Designing a Nanobody Against a HicB-like Antitoxin

A surface that mixes greasy side chains with carboxylates poses a chemical problem: a binder must cover the nonpolar groups without taking water from charges it cannot pair. Our site, formed mostly by helices, is such a surface. It belongs to a bacterial protein containing a HicB-like antitoxin domain, and the binder is a nanobody. All structures and outcomes here come from a prediction model, so real binding may differ.

Target sequence: MVASDKSYPRLTFTVQIFREGKLFVAYNPELDVSSCGSTLEKAKINIQDAIRGFLKSATKMGTLGGILEEAGYLYRRNHWVDPELVALDRMSVSV

Starting nanobody: EVQLVESGGGLVQTGGSLRLSCTASGSISRFFLMGWYRQVPGTQYELVAGIYGSGRIDYEDSVKGRFTISRDNAKNTLYLQMNSLKPEDTGMYYCAGLSPSSLEPSWGQGTQVTVSS

Modelled complex:
């Protein structure tokens, strides 16, 4: 469905954050967006701003609905449903 | 910075065909969405056809069945085959790409399609 600027609710997305040197690097796997900051909190704020900008561009291009579907969101009963995050694990193997 | 260059526009009569091409200066596999947009003067851009990273394709209703989008990742080229053209298809056609690694979409310069009665 073609999106309008004001028809979509607040969206939830996954953020993974790693320390790289003096920076915190935030990554969103659903949209493949990354950002960074000098503190953990700045990295969180910056990736939110980046995602907002990306989705605003998608809205202006008339493709927000298609972008959300490609990212794993589902449109059901007049609202968007987040991708189901089932697990996050850190695992080890010997080599 | 990926640059997009369109070609293939021109003047055709109603019922005619054109094939638009869009060549990128870099890999097009990085785009979350690549598509063709058109603008008639005084209107906003509308998505004519789009292809997503997964290969999923969307068409505007008025072109479905007449237009075919495709891509060749090895040649970094996006295509739009336009058949059974109508005067209402007249407009400036732009190739565009939206990448998660960039806050701004990539746009070509546009190619004019004019369909005469």

Numbering is sequential along each chain and follows no antibody scheme. Each step makes replacements in the nanobody and compares the result with the parent sequence, the best design so far.

1. We begin with R56N and D58S in CDR2. Arg56 forms salt bridges with target Glu69 and Glu70 and a hydrogen bond to the target's Gly66 backbone, while binder Asp58 only grazes that glycine. The result is a large predicted loss. The model cannot place the variant reliably, plausibly because asparagine lacks arginine's reach and charge.

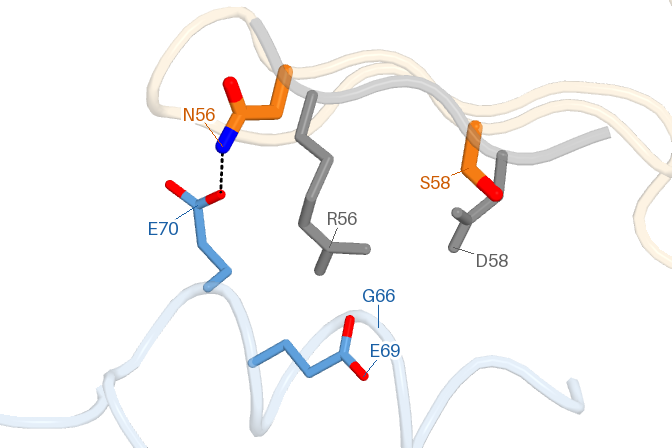
R56N and D58S near target Gly66, Glu69 and Glu70, with old side chains gray, new ones orange and target residues blue. In every panel, a dashed line is a polar contact in that particular model; a bond that most other predictions lack is treated as absent in the text.

2. Next come F32Y in CDR1 and S99N in CDR3. Phe32 rests against target Leu31, Phe54, Ile67, Glu70 and Ala71, and Ser99 brushes Phe54. The variant scores below the parent. Its placement is uncertain; a hydroxyl may sit poorly among these mostly nonpolar neighbors, but either replacement could be responsible.

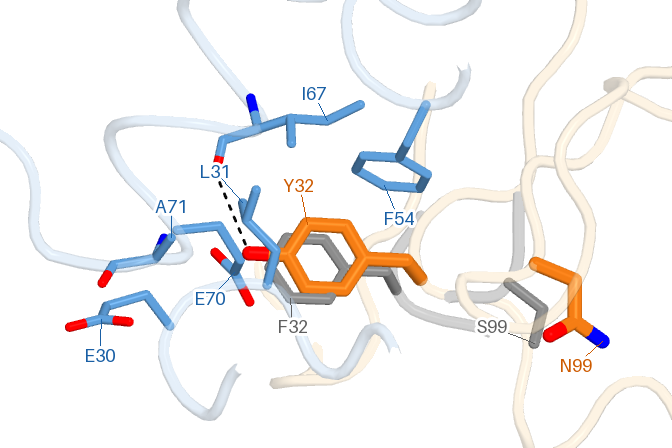
F32Y and S99N with target Leu31, Phe54, Ile67 and Glu70.

3. L98R and P105N both alter CDR3. Leu98 nestles among target Phe54, Ser57, Ala58, Met61 and Ile67, and Pro105 lies against Ser57 and Met61. A large loss is predicted. No dependable complex emerges, and burying a charge in this greasy patch is a likely cause.

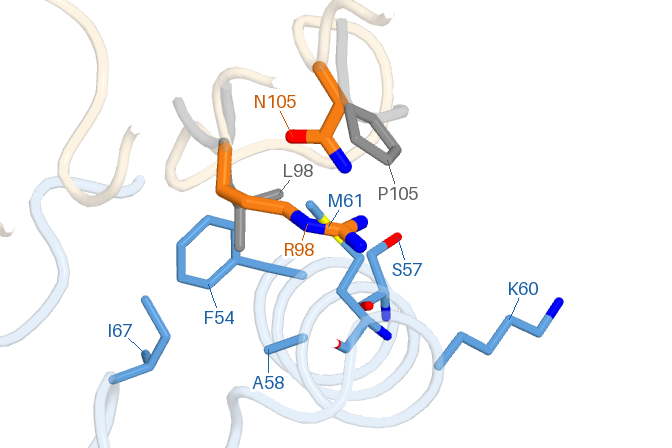
L98R and P105N, laid onto the parent's pose, with target Phe54, Met61 and Ile67.

4. S99D and P105A replace the serine skimming target Phe54 and the proline against target Ser57 and Met61. This gives a predicted gain, and both replacements enter the parent sequence. Ala105 keeps the Met61 contact, while Asp99 still only skims Phe54. The contacts do not explain the gain, which may reflect loop shape.

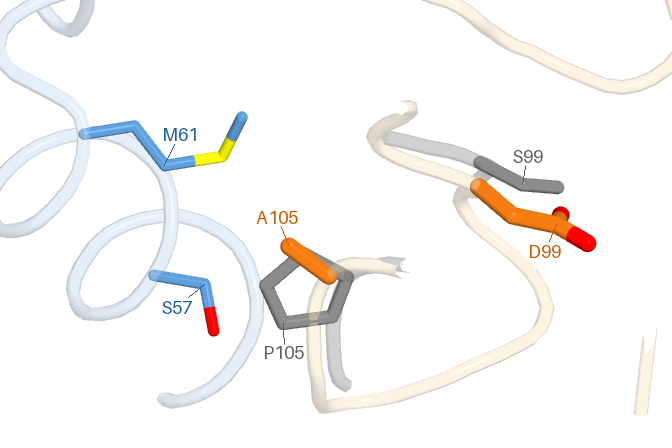
P105A and S99D with target Ser57 and Met61.

5. S54N changes a CDR2 serine that hydrogen-bonds to target Glu70 through both backbone and side chain. The variant scores far below the parent and has no reliable docking position. Asparagine can also donate hydrogen bonds, so serine's small size and geometry probably matter.

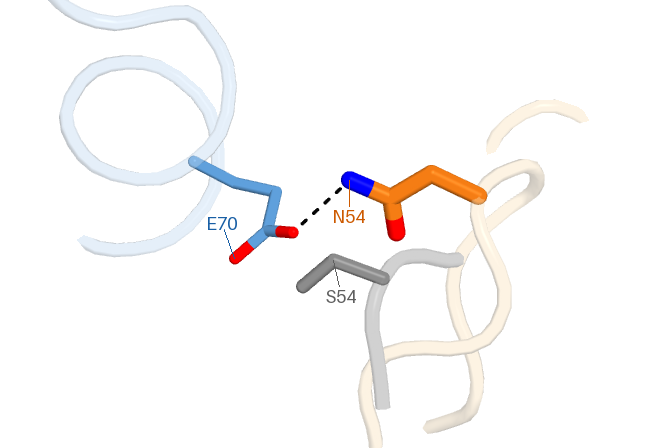
S54N beside target Glu70.

6. F32S removes the ring lying against target Leu31, Phe54 and Ile67, while G53R adds a side chain in CDR2 where glycine grazes target Glu70. The pair scores above the parent and is carried forward. Ser32 makes only faint contact, but Arg53 forms a salt bridge with target Asp32. Binder Tyr52 also gains target Thr63, and binder Leu33 loses target Ile67. The new charge pair may outweigh the lost packing, though neither replacement is tested alone.

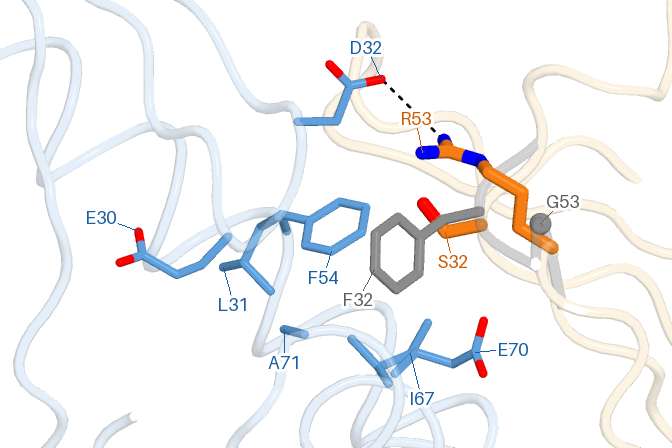
F32S and G53R with target Leu31, Asp32, Phe54 and Ile67.

7. L98Y and P100F put aromatic rings into CDR3. Leu98 contacts target Phe54, Ala58, Met61 and Ile67, and Pro100 contacts target Asp32, Val33 and Phe54. We see a large predicted loss. The model finds no convincing arrangement, perhaps because the rings crowd spaces already filled.

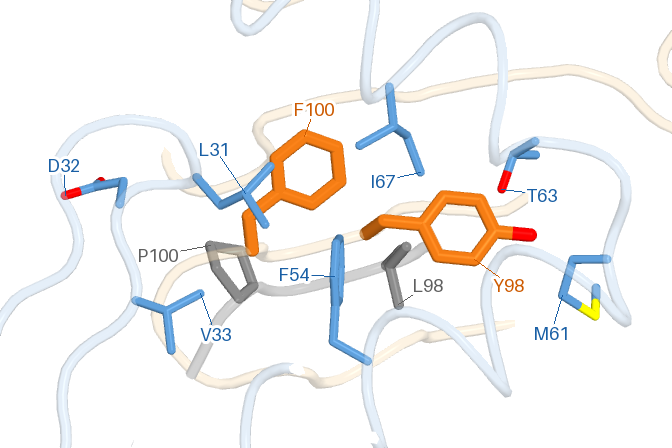
P100F and L98Y with target Asp32, Val33, Phe54 and Met61.

8. S32L and Y52Q change a serine lightly touching target Leu31, Phe54 and Ile67, and a CDR2 tyrosine spread across target Thr63, Gly66, Ile67 and Glu70. The design falls far below the parent in score. Its binding mode is unresolved; flexible glutamine may be a poor substitute for the broad ring.

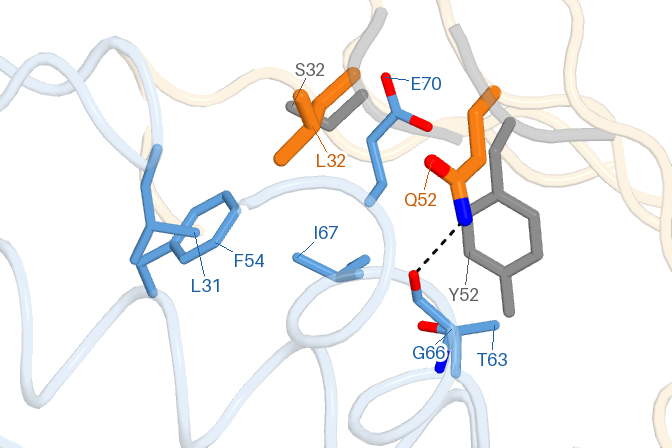
Y52Q and S32L with target Leu31, Thr63, Gly66, Ile67 and Glu70.

9. E104S replaces a CDR3 glutamate that just reaches target Ser57. A gain is predicted, and Ser104 joins the parent sequence. The serine itself does little, but binder Leu103 now settles against target Val33 and Phe54. Meanwhile binder Tyr52 loses target Thr63, and binder Pro100 loses Val33. Removing a long acidic side chain may let the loop sit better on this partly acidic site.

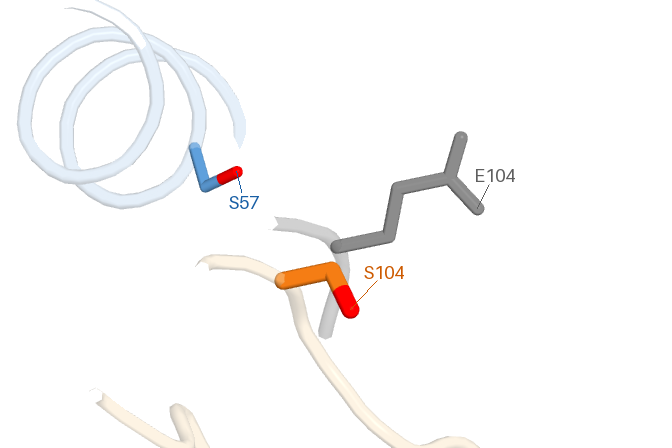
E104S beside target Ser57.

10. L98I moves one methyl group in the side chain contacting target Phe54, Ala58, Met61 and Ile67. The predicted loss is large. Ile98 no longer reaches Ile67, and binder Leu103 leaves target Val33 and Phe54. New contacts from binder Ser32, Pro100 and Trp107 do not compensate. The patch appears to select for leucine's shape as well as its greasiness.

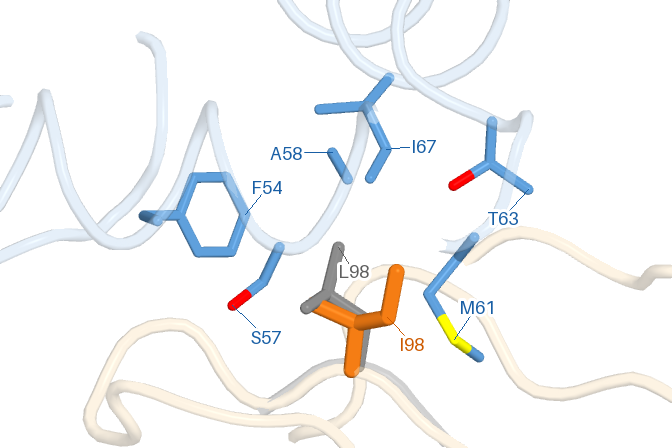
L98I with target Phe54, Ala58, Met61 and Ile67.

11. L33D and Y52H alter the CDR1 leucine against target Thr63 and the tyrosine over target Gly66, Ile67 and Glu70. This variant scores far below the parent. It cannot be positioned with confidence, possibly because both replacements reduce nonpolar cover and one adds an acid near an acidic helix.

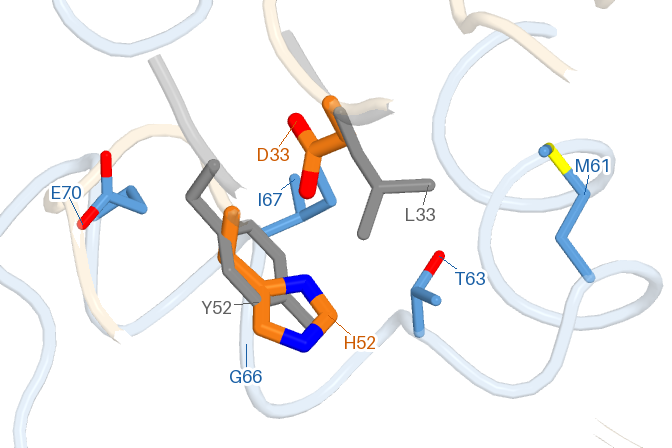
Y52H and L33D, laid onto the parent's pose, with target Thr63, Gly66, Ile67 and Glu70.

12. R53Y and D99V replace the arginine paired with target Asp32 and the aspartate brushing target Phe54. A large predicted loss follows, with no trustworthy pose. Tyrosine cannot make the salt bridge, although valine may also disturb CDR3.

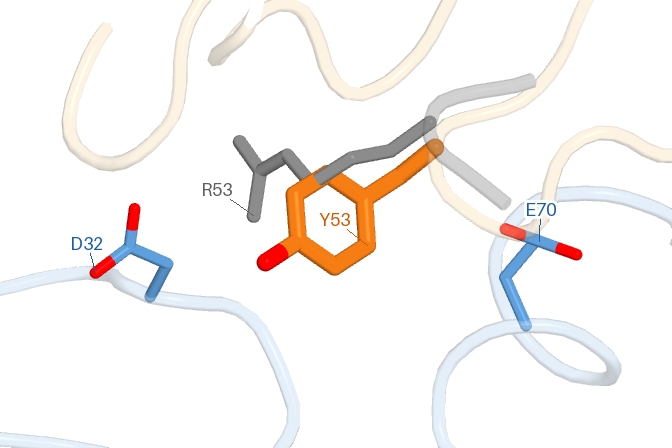
R53Y, laid onto the parent's pose, with target Asp32 and Glu70.

13. S54H and P100Y enlarge the serine bonded to target Glu70 and the proline against target Asp32 and Phe54. The model scores this far below the parent. His54 keeps only the backbone hydrogen bond, and Tyr100 trades Phe54 for target Val33. Despite some new contacts elsewhere, binder Arg56 loses target Gly66 and Glu70, and Leu98 loses target Ile67. The rings seem to push the interface out of register.

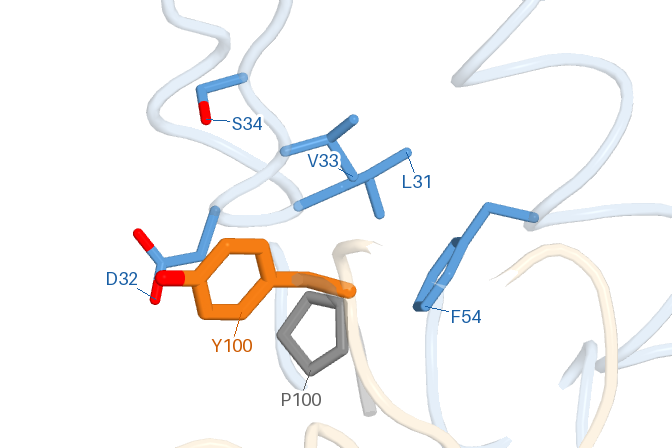
P100Y with target Asp32, Val33 and Phe54.

14. S32Q and D99T change two residues that lightly touch target Phe54, with Ser32 also near target Leu31 and Ile67. The outcome is a large predicted loss. Gln32 hydrogen-bonds to the Leu31 backbone and leans on Phe54, while Thr99 stays peripheral. However, binder Arg56 loses its salt bridge to target Glu70, Leu98 loses Ile67, and Pro100 loses Phe54. The added bond apparently cannot repay these losses.

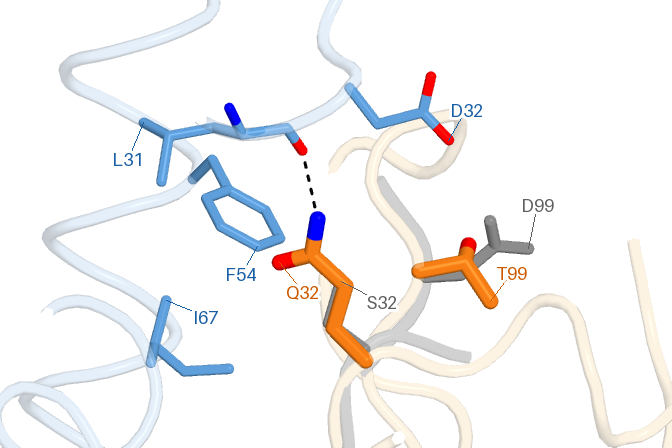
S32Q and D99T with target Leu31, Phe54 and Ile67.

15. A96I and D99K alter CDR3 residues that graze target Met61 and Phe54, respectively. The pair scores far below the parent, and its orientation is uncertain. Added bulk or reversed charge could upset the loop; the slight original contacts offer no explanation.

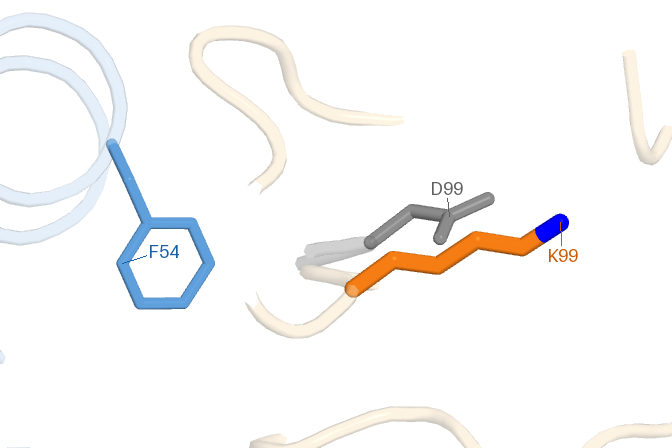
D99K, laid onto the parent's pose, with target Phe54.

16. D99G alone removes the side chain skimming target Phe54. The model predicts a large loss. Binder Ser32, Leu33 and Pro100 gain contacts, but the Arg56 salt bridge, the Leu98 contact with target Ile67 and the Pro100 contact with Phe54 all vanish, as in step 14. Asp99 therefore seems to act indirectly, perhaps by holding CDR3 in shape, which would also fit the threonine, valine and lysine variants.

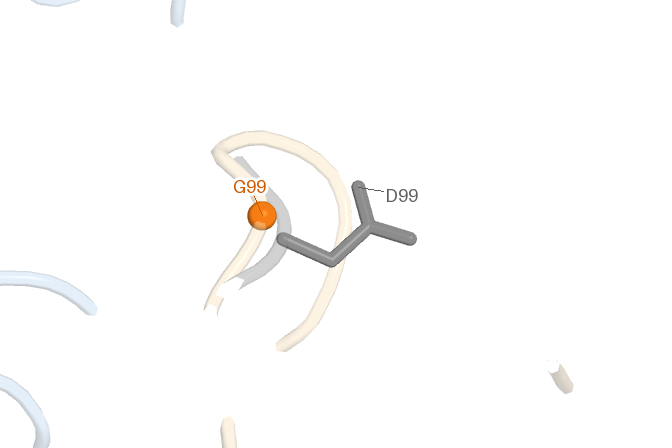
D99G, with no target residue close enough to be drawn.

17. R53L and S54R replace the arginine paired with target Asp32 and the serine bonded to target Glu70. This scores below the parent. Binder Leu53, Arg54 and Gly55 all make backbone hydrogen bonds to Glu70, but the Asp32 salt bridge is gone. Binder Arg56 also loses target Gly66 and Glu70, and Leu98 loses target Ile67. The placement of a positive charge seems to matter more than its mere presence.

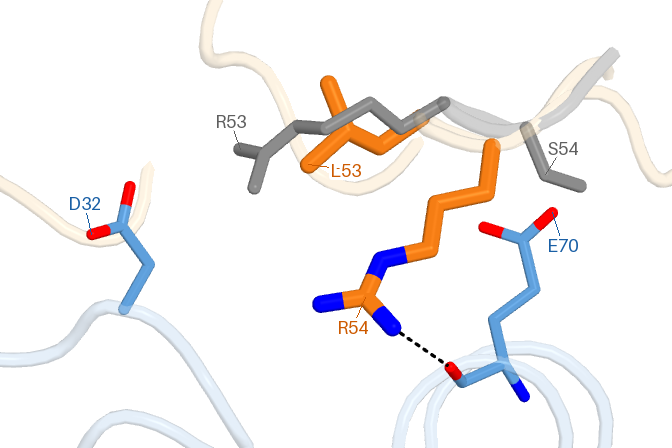
S54R and R53L with target Asp32 and Glu70.

18. R56H replaces the arginine bonded to the target's Gly66 backbone and Glu70. It brings a predicted loss. His56 scarcely reaches Glu70, and binder Leu103 loses target Phe54. Shorter and mostly neutral, histidine probably cannot do arginine's job.

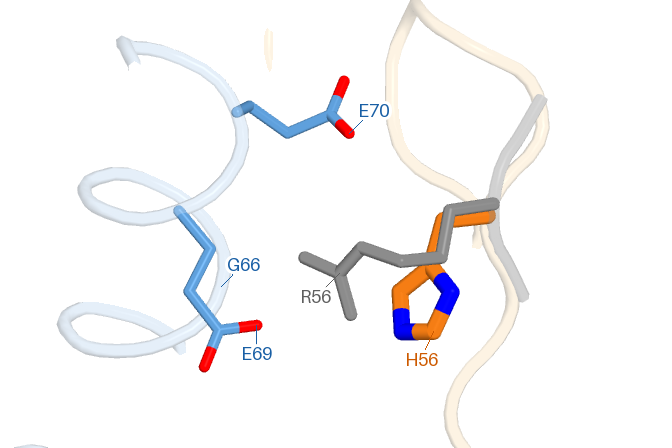
R56H with target Gly66, Glu69 and Glu70.

19. R56S and P100G shrink that same arginine and the proline against target Asp32 and Phe54. The variant scores far below the parent, without a settled pose. Losing the charge pair while loosening CDR3 probably weakens separate parts of the predicted interface at once.

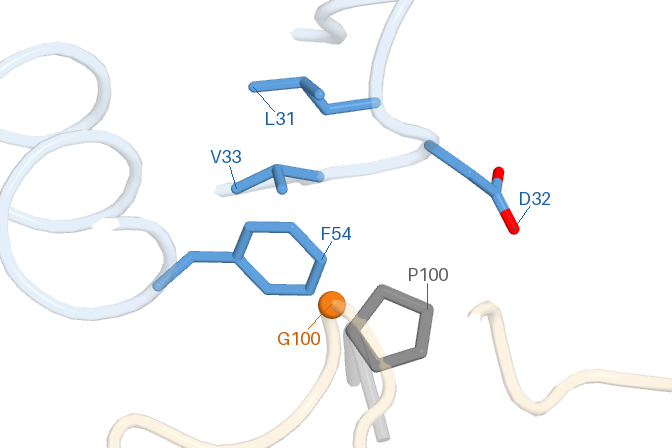
P100G with target Leu31, Asp32, Val33 and Phe54.

The best design is the one from step 9, carrying F32S, G53R, S99D, E104S and P105A. It scores far above the starting nanobody, and its interface is modelled with confidence.

Final nanobody: EVQLVESGGGLVQTGGSLRLSCTASGSISRFSLMGWYRQVPGTQYELVAGIYRSGRIDYEDSVKGRFTISRDNAKNTLYLQMNSLKPEDTGMYYCAGLDPSSLSASWGQGTQVTVSS

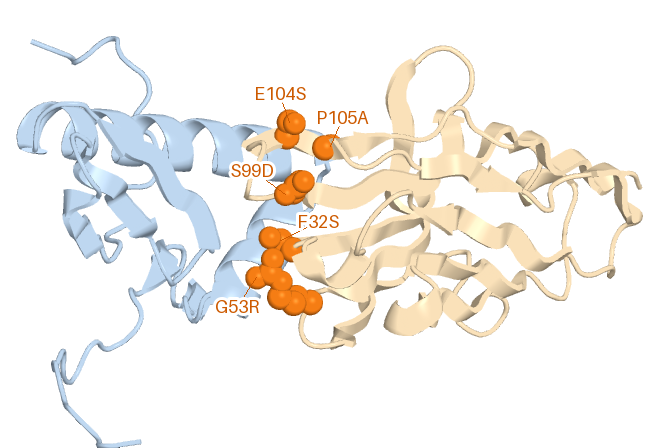
The final complex, with the target pale blue, the binder pale orange and side chains that differ from the start as orange spheres.

What does this target want? The predictions favor closely fitted nonpolar side chains over its greasy patch: binder Leu98 among target Phe54, Ala58, Met61 and Ile67, Pro100 against target Asp32 and Phe54, and Leu103 against target Val33, Ala50 and Phe54. Binder Tyr37 and Ala105 cover target Met61, Leu33 meets target Thr63, and Tyr52 lays its ring across target Gly66, Ile67 and Glu70.

For the target's acids, the predictions favor long, positive side chains in CDR2, with Arg53 reaching Asp32 and Arg56 reaching Glu70. A small hydrogen-bonding serine suits binder position 54 between them. They also favor Asp99 and Ser104, which hardly touch the target but may position CDR3.

They disfavor charge, rings or altered branching at binder position 98, larger residues at 54, shorter ones at 56 and removal of Asp99. On evidence from paired replacements only, they also disfavor rings at 100 and smaller, polar residues at 33 and 52. A new contact is not expected to help if it displaces those already carrying the interface.